Client: The target is citrate lyase subunit beta from Enterobacteriaceae, possibly one domain of it: MNPRQIELLHQAYSPTRKEVEHAYEVIAAAEEAESRGLGVVSLNGKMIDGPIIDHARKVVALSASGIRD

The starting nanobody, numbered sequentially along its chain, is: QVQLVESGGGLVQPGGSLRLSCAASRSLSFGYIMGWYRQAPGKERESVASHLPFGNKYYADSVKGRFTISRDNAKNTVYLQMNSLKPEDTAVYYCTTFNAVTQERSWGQGTQVTVSS

Predicted structure:
């Protein structure tokens, strides 16, 4: 893969700042629920399920390689 | 593991102010969610304030408008400014960090805050 193809893939995978901010909100809500022994996670009055939490963790991991405006 | 040391607790009159500090043993890099919890005798530990990496801050309803969380990255320190203190704020206050990448949490030893006449 040439350098230009690598750069294009980075741009396609980099999360936006809003996506990273929301991902941290989801993770913080999940940690608050776990610390209290709650069976459900809520954020802004909405229930957050396991796949949403898993996605948020992936977004945070991707942000280490860069964040788009 | 991040080691956390709280300070700044004490005895204060109702309406008074205190500032808690939490010194971390290492530089807190991108990915740390920082916060303060408290626990009063006979009660469950409760979240007081959280500081997310991009500057978003969250507060328990009971302290909103009176408490402010902040951080000084140059000093690896997190603060909790507590104003207009009430007897109901009496508790042991714990500093905590959560590494969102590794999913590891660290706790400080706690500092006592007592609000009484």
């Amino acid at each position: 893969m040439n350098p230009r193809q690598i750069e294009l893939l980075h741009q396609a995978y980099s999360p936006t700042r809003k996506e990273v901010e929301h991902a941290y909100e989801v993770i913080a809500a999940a940690e608050e629920a776990e610390s209290r022994g709650l069976g459900v996670v809520s954020l802004n009055g909405k229930m957050i399920d396991g796949p949403i939490i898993d996605h948020a963790r992936k977004v945070v991991a991707l942000s280490a390689s860069g964040i788009r405006d | 593991q991040v080691q956390l040391v709280e300070s700044g607790g004490g005895l204060v009159q109702p309406g008074g102010s205190l500032r808690l500090s939490c010194a971390a043993s290492r530089s807190l890099s991108f990915g740390y969610i920082m916060g303060w919890y408290r626990q009063a005798p006979g009660k469950e530990r409760e979240s007081v304030a959280s500081h997310l990496p991009f500057g978003n801050k969250y507060y328990a309803d009971s302290v909103k408008g009176r408490f402010t969380i902040s951080r000084d990255n140059a000093k690896n320190t997190v603060y909790l400014q507590m104003n207009s203190l009430k007897p109901e704020d009496t508790a042991v206050y714990y500093c905590t960090t959560f590494n969102a990448v590794t999913q590891e949490r660290s706790w400080g030893q706690g500092t006592q805050v007592t609000v009484s006449s």

Consultant: Every structure and outcome here is a computed prediction, with no laboratory measurement behind it.

Client: The binder's Ala100, in CDR3, rests against the target's Tyr24 and Ile27. Suppose Ala100Tyr were introduced. What would happen to binding?

Consultant: It would probably weaken greatly, so the starting design remains the incumbent, the best so far. The mutant has no reliable bound structure. A likely reason is that the space against this target helix accommodates a methyl group but not an aromatic ring.

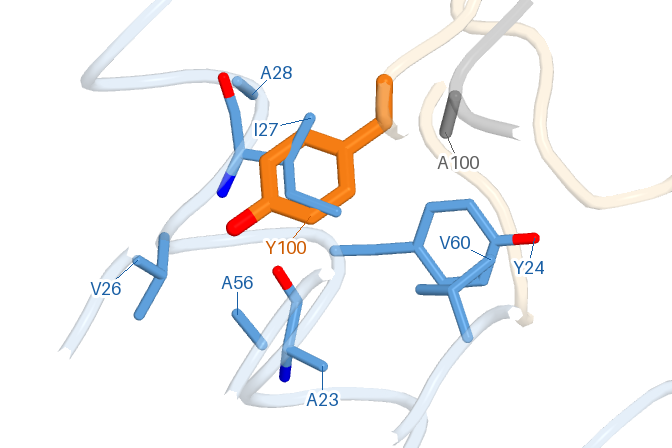
Ala100Tyr is overlaid on the earlier pose near target Tyr24, Ile27 and Val60, with the old side chain gray, the new one orange and target residues blue. The close-ups each come from a single predicted structure, whose polar contacts are dashed; the discussion ignores those that don't recur across predictions.

Client: Gly31 in CDR1 grazes target Tyr24, and Leu52 in CDR2 lies against Tyr24 and Glu25. In which direction does Gly31Leu/Leu52Phe push binding?

Consultant: Downward, by prediction. The mutant cannot be placed with confidence, so its contacts are unknown. Both mutations add bulk near Tyr24 and may crowd it, but their effects cannot be separated.

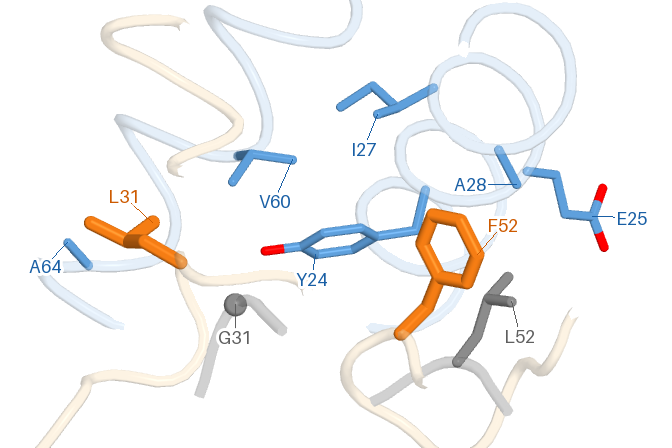
Gly31Leu/Leu52Phe is shown with target Tyr24, Glu25, Ile27 and Ala28.

Client: Pro53 in CDR2 touches target Tyr24, while Phe98 in CDR3 covers target Ile27 and Glu31. Is Pro53Ala/Phe98Arg an improvement over the incumbent?

Consultant: No, it is predicted to be a large step backward, with no dependable binding geometry. Arginine might seem suited to Glu31, but losing the ring over Ile27, the stiffness of proline, or both could outweigh that attraction.

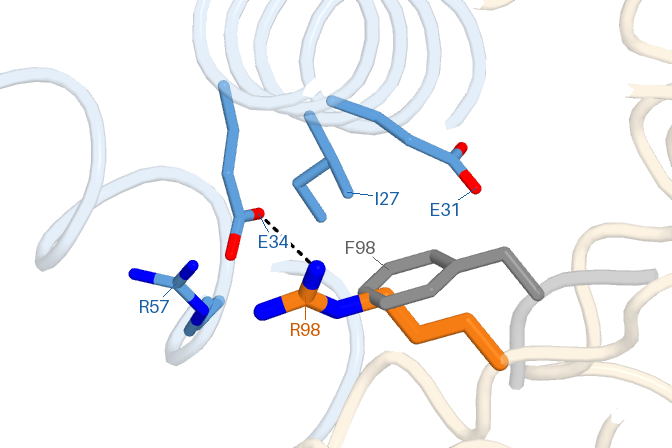
Phe98Arg is shown with target Ile27, Glu31, Glu34 and Arg57.

Client: Ile33 in CDR1 contacts target Tyr24, Ile27 and Ala28, and Arg105 in CDR3 forms a salt bridge with target Glu31. What would Ile33Gln/Arg105Leu do?

Consultant: Binding would likely fall sharply, and no trustworthy complex emerges. Either mutation could be a mismatch: one puts a polar amide on a hydrophobic patch, and the other takes a positive partner from a glutamate.

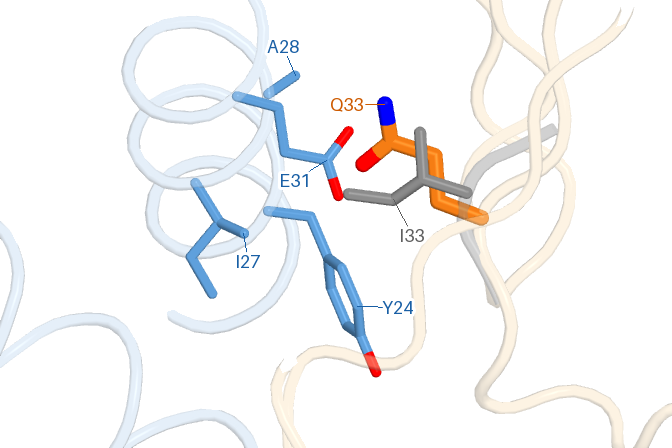
Ile33Gln is shown with target Tyr24, Ile27, Ala28 and Glu31.

Client: Which way does Phe98His/Arg105His move binding? It replaces both the ring against target Ile27 and Glu31 and the arginine paired with Glu31.

Consultant: Downward, in the model. His98 touches Glu31 but leaves Ile27, and His105 offers Glu31 a hydrogen bond in place of the salt bridge. Hydrogen bonds from binder Tyr37 to target Ser35 and binder Tyr58 to target Glu25 also disappear. Histidine, polar and mostly neutral, probably fills neither role well.

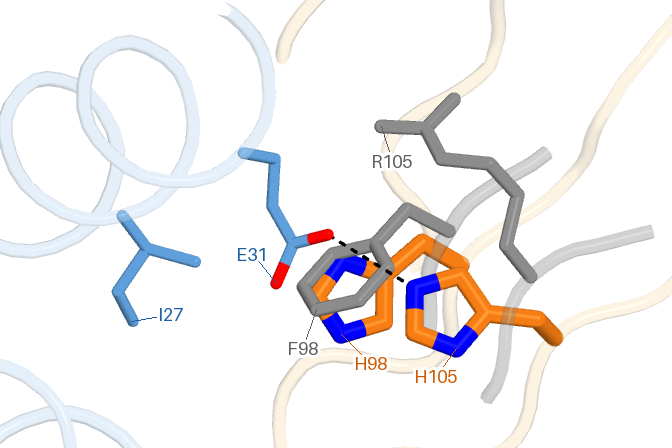
Phe98His/Arg105His is shown with target Ile27 and Glu31.

Client: Gly55 in CDR2 makes no lasting contact with the target. Does Gly55Asp improve on the incumbent?

Consultant: Yes, predicted binding improves, and this mutant becomes the incumbent. Asp55 makes no lasting contact either, so contacts do not explain the gain. It may favor a useful loop shape, but that is conjecture.

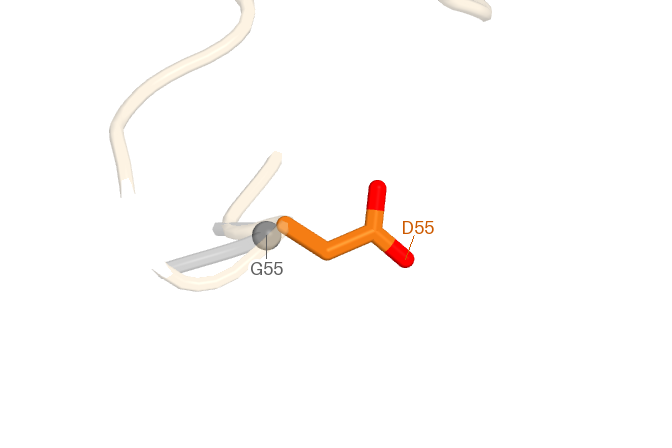
Gly55Asp is shown with no target residue near enough to draw.

Client: Binder Phe98 still meets target Ile27 and Glu31, and Gln103 in CDR3 touches and hydrogen-bonds to target Arg57. Suppose Phe98Asn/Gln103Asp were added.

Consultant: Binding would probably weaken. Asn98 hydrogen-bonds to Glu31 but gives up Ile27. Asp103 forms a salt bridge with Arg57, yet lies near the target's Glu31 and Glu34. Repulsion or the missing ring may outweigh these bonds and the new contacts CDR1 makes with Tyr24 and Ile27.

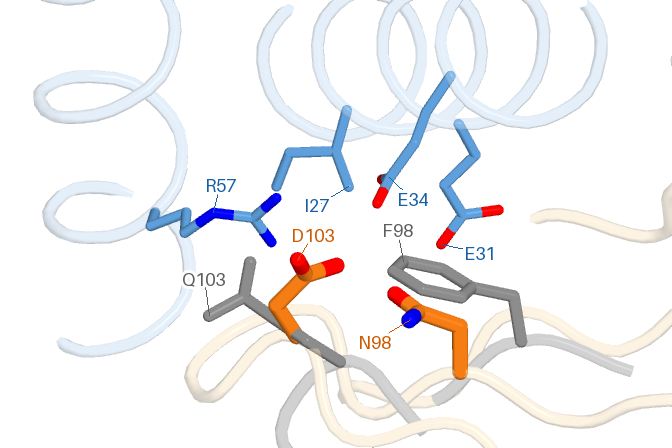
Phe98Asn/Gln103Asp is shown with target Ile27, Glu31, Glu34 and Arg57.

Client: In the incumbent, Leu52 sits against target Tyr24, Glu25 and Ala28, and Arg105 pairs with target Glu31. Where does Leu52Ile/Arg105Lys push binding?

Consultant: Nowhere much; the prediction stays put, as does the incumbent. Ile52 keeps Tyr24 and Ala28 but loses Glu25. Lys105 retains the salt bridge and adds a hydrogen bond to target Ser35, while binder Tyr37 gains one to Glu31. These conservative mutations may each be neutral, or may offset one another.

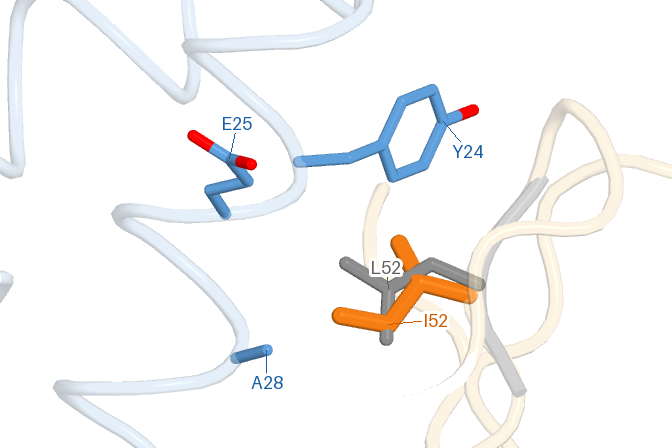
Leu52Ile is shown with target Tyr24, Glu25 and Ala28.

Client: Phe54 in CDR2 nestles against target Arg17, Val20 and Glu21, and binder Gln103 hydrogen-bonds to target Arg57. Is Phe54Tyr/Gln103Leu an improvement?

Consultant: No, the computed result is far worse. Tyr54 keeps those neighbors and also reaches target Ile67, while Leu103 touches Arg57 without a hydrogen bond. The cost could come from that lost bond or from a hydroxyl poorly suited to the ring's surroundings.

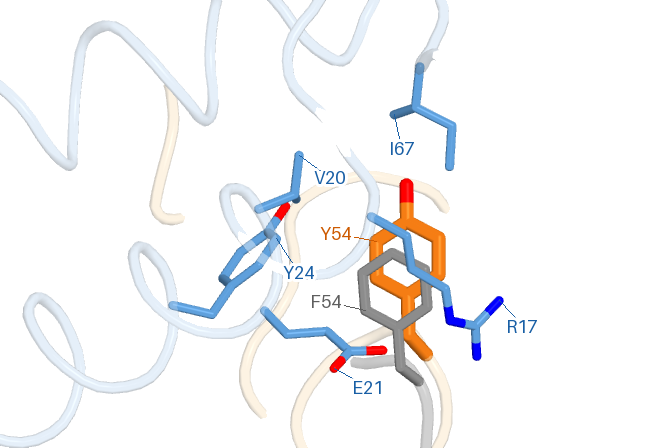
Phe54Tyr is shown with target Arg17, Val20, Glu21, Tyr24 and Ile67.

Client: What would happen with Gly31Leu/Phe54Tyr? Binder Gly31 only brushes target Tyr24, and Phe54 has those same neighbors.

Consultant: Binding would likely drop a long way. Leu31 makes a backbone hydrogen bond to Tyr24, and Tyr54 keeps the ring's contacts. Elsewhere, binder Val101 reaches target Val60, but binder Ile33 loses Ala28, and binder Tyr58 trades its packing and hydrogen bond at Glu25 for contact with target Glu32. This suggests an unfavorable shift in seating. Both mutations appear in earlier losing pairs, though neither appears alone.

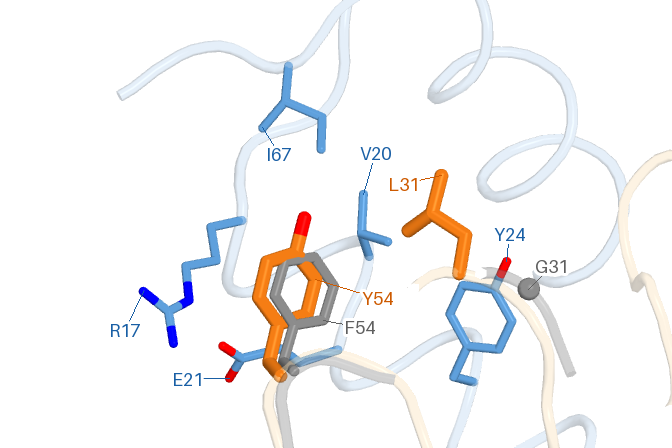
Gly31Leu/Phe54Tyr is shown with target Arg17, Val20, Glu21 and Tyr24.

Client: Binder Gly31 skims target Tyr24, and Asn56 in CDR2 now hardly reaches target Glu21. In which direction does Gly31His/Asn56Arg push binding?

Consultant: Upward, by prediction, and both mutations join Gly55Asp in the incumbent. His31 settles against Tyr24, although binder Ala100 loses contact with Ile27. Arg56 still only grazes Glu21. The ring contact may help, as may positive charge near an acidic surface, but neither can take sole credit.

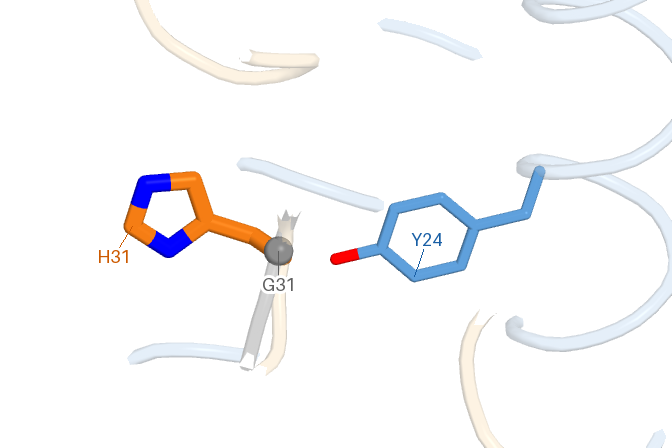
Gly31His is shown with target Tyr24.

Client: Binder Pro53 also rests on target Tyr24. Is Pro53Ala alone better than the new incumbent?

Consultant: No, it is expected to bind far more weakly. Ala53 still touches Tyr24, but binder His31 no longer does. Proline restricts the backbone, so it probably holds CDR2 in a shape that seats the neighboring residues around that tyrosine.

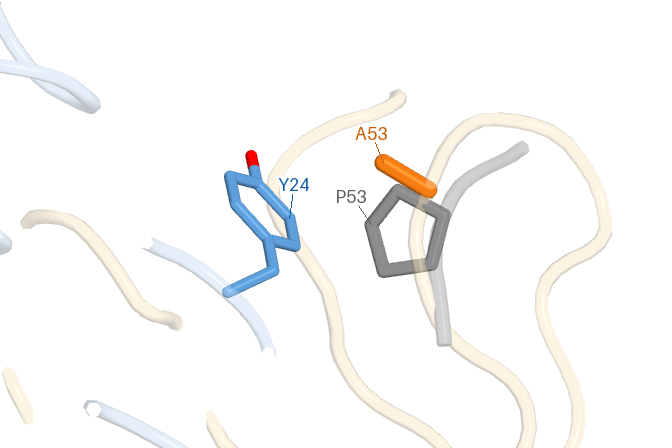
Pro53Ala is shown with target Tyr24.

Client: Binder Leu52 covers target Tyr24, Glu25 and Ala28, while Arg56 lightly touches target Glu21. Suppose Leu52Asn/Arg56Leu were introduced.

Consultant: Binding would probably weaken severely, and the mutant finds no convincing placement. It loses both a hydrophobic contact with the helix and a positive charge near the glutamates, and either might be responsible.

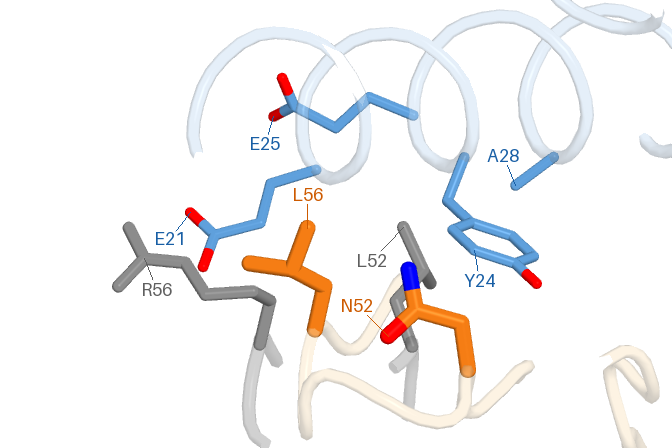
Leu52Asn/Arg56Leu is shown with target Glu21, Tyr24, Glu25 and Ala28.

Client: Leu52Gln/Phe54Ala replaces that same leucine and the binder's ring against target Arg17, Val20 and Glu21. Which way does binding go?

Consultant: Steeply downward, in the prediction. There is no reliable structure to inspect, but making one side chain polar and truncating the other plausibly strips CDR2 of much of its hydrophobic contact surface.

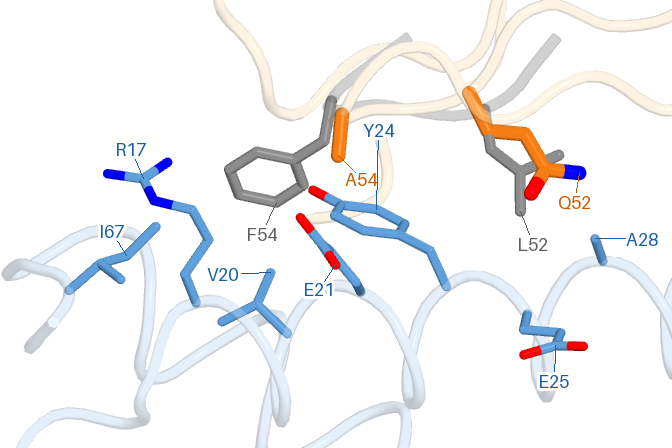
Leu52Gln/Phe54Ala is shown with target Arg17, Val20, Glu21, Tyr24, Glu25 and Ala28.

Client: Is Phe54Tyr/Arg105Trp an improvement? It alters that ring again, along with the binder's salt bridge to target Glu31.

Consultant: No, it is a major predicted setback. Tyr54 keeps the same partners, and Trp105 touches and hydrogen-bonds to Glu31 without pairing charges. Binder Arg56 gains a salt bridge to target Glu25, and binder Tyr37 gains packing against Ser35. The lost charge may matter, but every mutant carrying Phe54Tyr so far does much worse, which also casts suspicion on the hydroxyl.

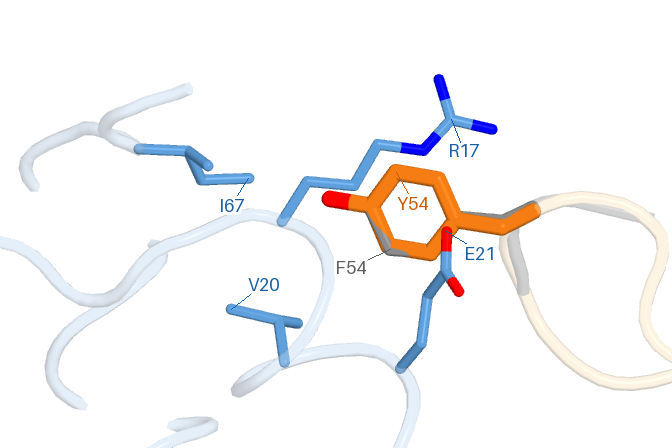
Phe54Tyr is shown with target Arg17, Val20, Glu21 and Ile67.

Client: Tyr58 in CDR2 touches and hydrogen-bonds to target Glu25, and binder Arg105 pairs with Glu31. What would Tyr58Arg/Arg105Lys do to binding?

Consultant: It would likely improve, and both mutations enter the incumbent. Arg58 lies against target Ala29 and forms a salt bridge with Glu32. Lys105 keeps the Glu31 bridge and hydrogen-bonds to Ser35, while binder Tyr37 adds a hydrogen bond to Glu31 and packing against Ser35. Since the earlier pair containing Arg105Lys comes out level, the new bridge is a tempting explanation, though no mutant isolates it.

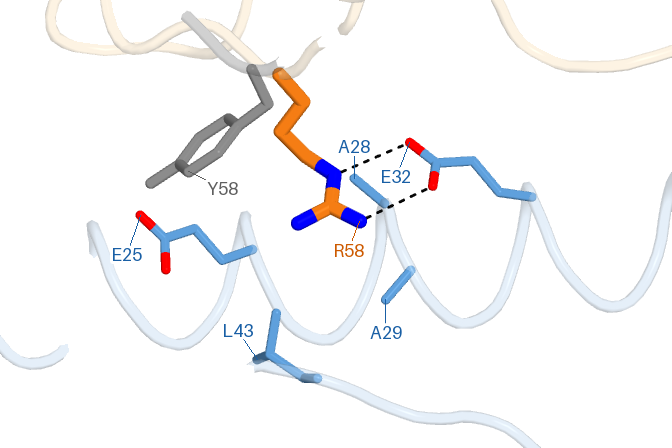
Tyr58Arg is shown with target Glu25, Ala28, Ala29, Glu32 and Leu43.

Client: Binder Ile33 now contacts target Ala28, and Leu52 contacts target Tyr24, Glu25 and Ala28. In which direction does Ile33Leu/Leu52Trp push binding?

Consultant: Downward, as modelled. Leu33 reaches Tyr24 and Ile27 as well as Ala28, Trp52 keeps leucine's partners, and binder Trp107 meets Ser35. However, binder Arg58 loses Ala29. The contacts do not clearly explain the decline; the bulky ring at 52 may disturb the fit.

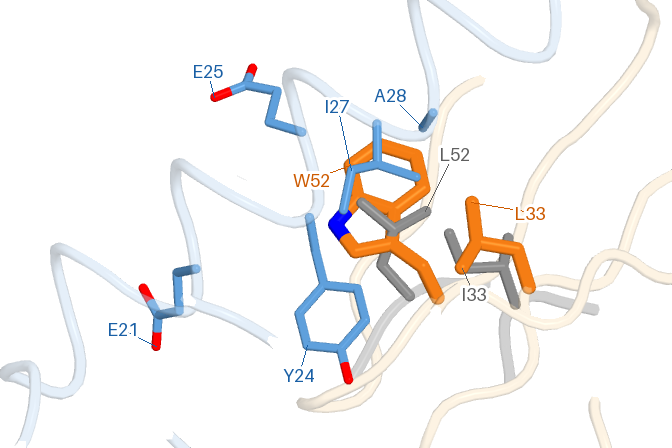
Ile33Leu/Leu52Trp is shown with target Tyr24, Glu25, Ile27 and Ala28.

Client: Tyr32 in CDR1 has no consistent target contact, and binder Gln103 hydrogen-bonds to target Arg57. Does Tyr32Met/Gln103Arg beat the incumbent?

Consultant: No, predicted binding is on par, so the incumbent stays. Met32 likewise has no consistent contact. Arg103 lies against Arg57 without the hydrogen bond, bringing like charges together. Nearby target glutamates may soften that repulsion.

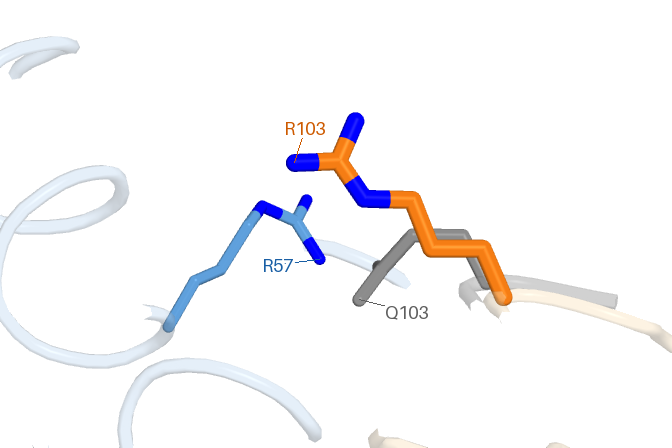
Gln103Arg is shown with target Arg57.

Client: Which design comes out best overall?

Consultant: The one carrying Gly31His/Gly55Asp/Asn56Arg/Tyr58Arg/Arg105Lys. It is predicted to bind far better than the start, with moderate confidence in its interface. Its sequence is: QVQLVESGGGLVQPGGSLRLSCAASRSLSFHYIMGWYRQAPGKERESVASHLPFDRKRYADSVKGRFTISRDNAKNTVYLQMNSLKPEDTAVYYCTTFNAVTQEKSWGQGTQVTVSS

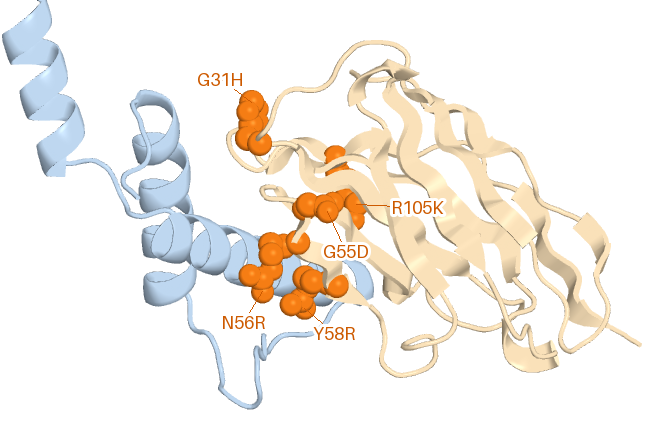
The whole final complex shows the target in pale blue and the binder in pale orange, with side chains that differ from the start as orange spheres.

Client: What does this target want from a binder?

Consultant: The predictions favor closely fitted hydrophobic side chains along the target helix bearing Val20, Tyr24, Ile27 and Ala28. In the binder, that means phenylalanine at 54 and 98, medium aliphatic residues at 33 and 52, proline at 53 and a small residue at 100, with His31 also meeting Tyr24. Single mutations support the choices at 53 and 100; the others are inferred from pairs.

They also favor positive charges facing the target's glutamates. In the final model, binder Arg56 pairs with Glu25, Arg58 with Glu32 and Lys105 with Glu31, while framework Tyr37 hydrogen-bonds to Glu31 and Ser35. Aspartate at binder position 55 is favored despite having no steady contact.

The predictions argue against tyrosine at 100 and alanine at 53. More tentatively, they disfavor tyrosine at 54, leucine at 31, aromatic rings at 52, polar replacements for the hydrophobic contacts, and loss of the positive charge at 105. Extra contacts alone do not ensure better predicted binding.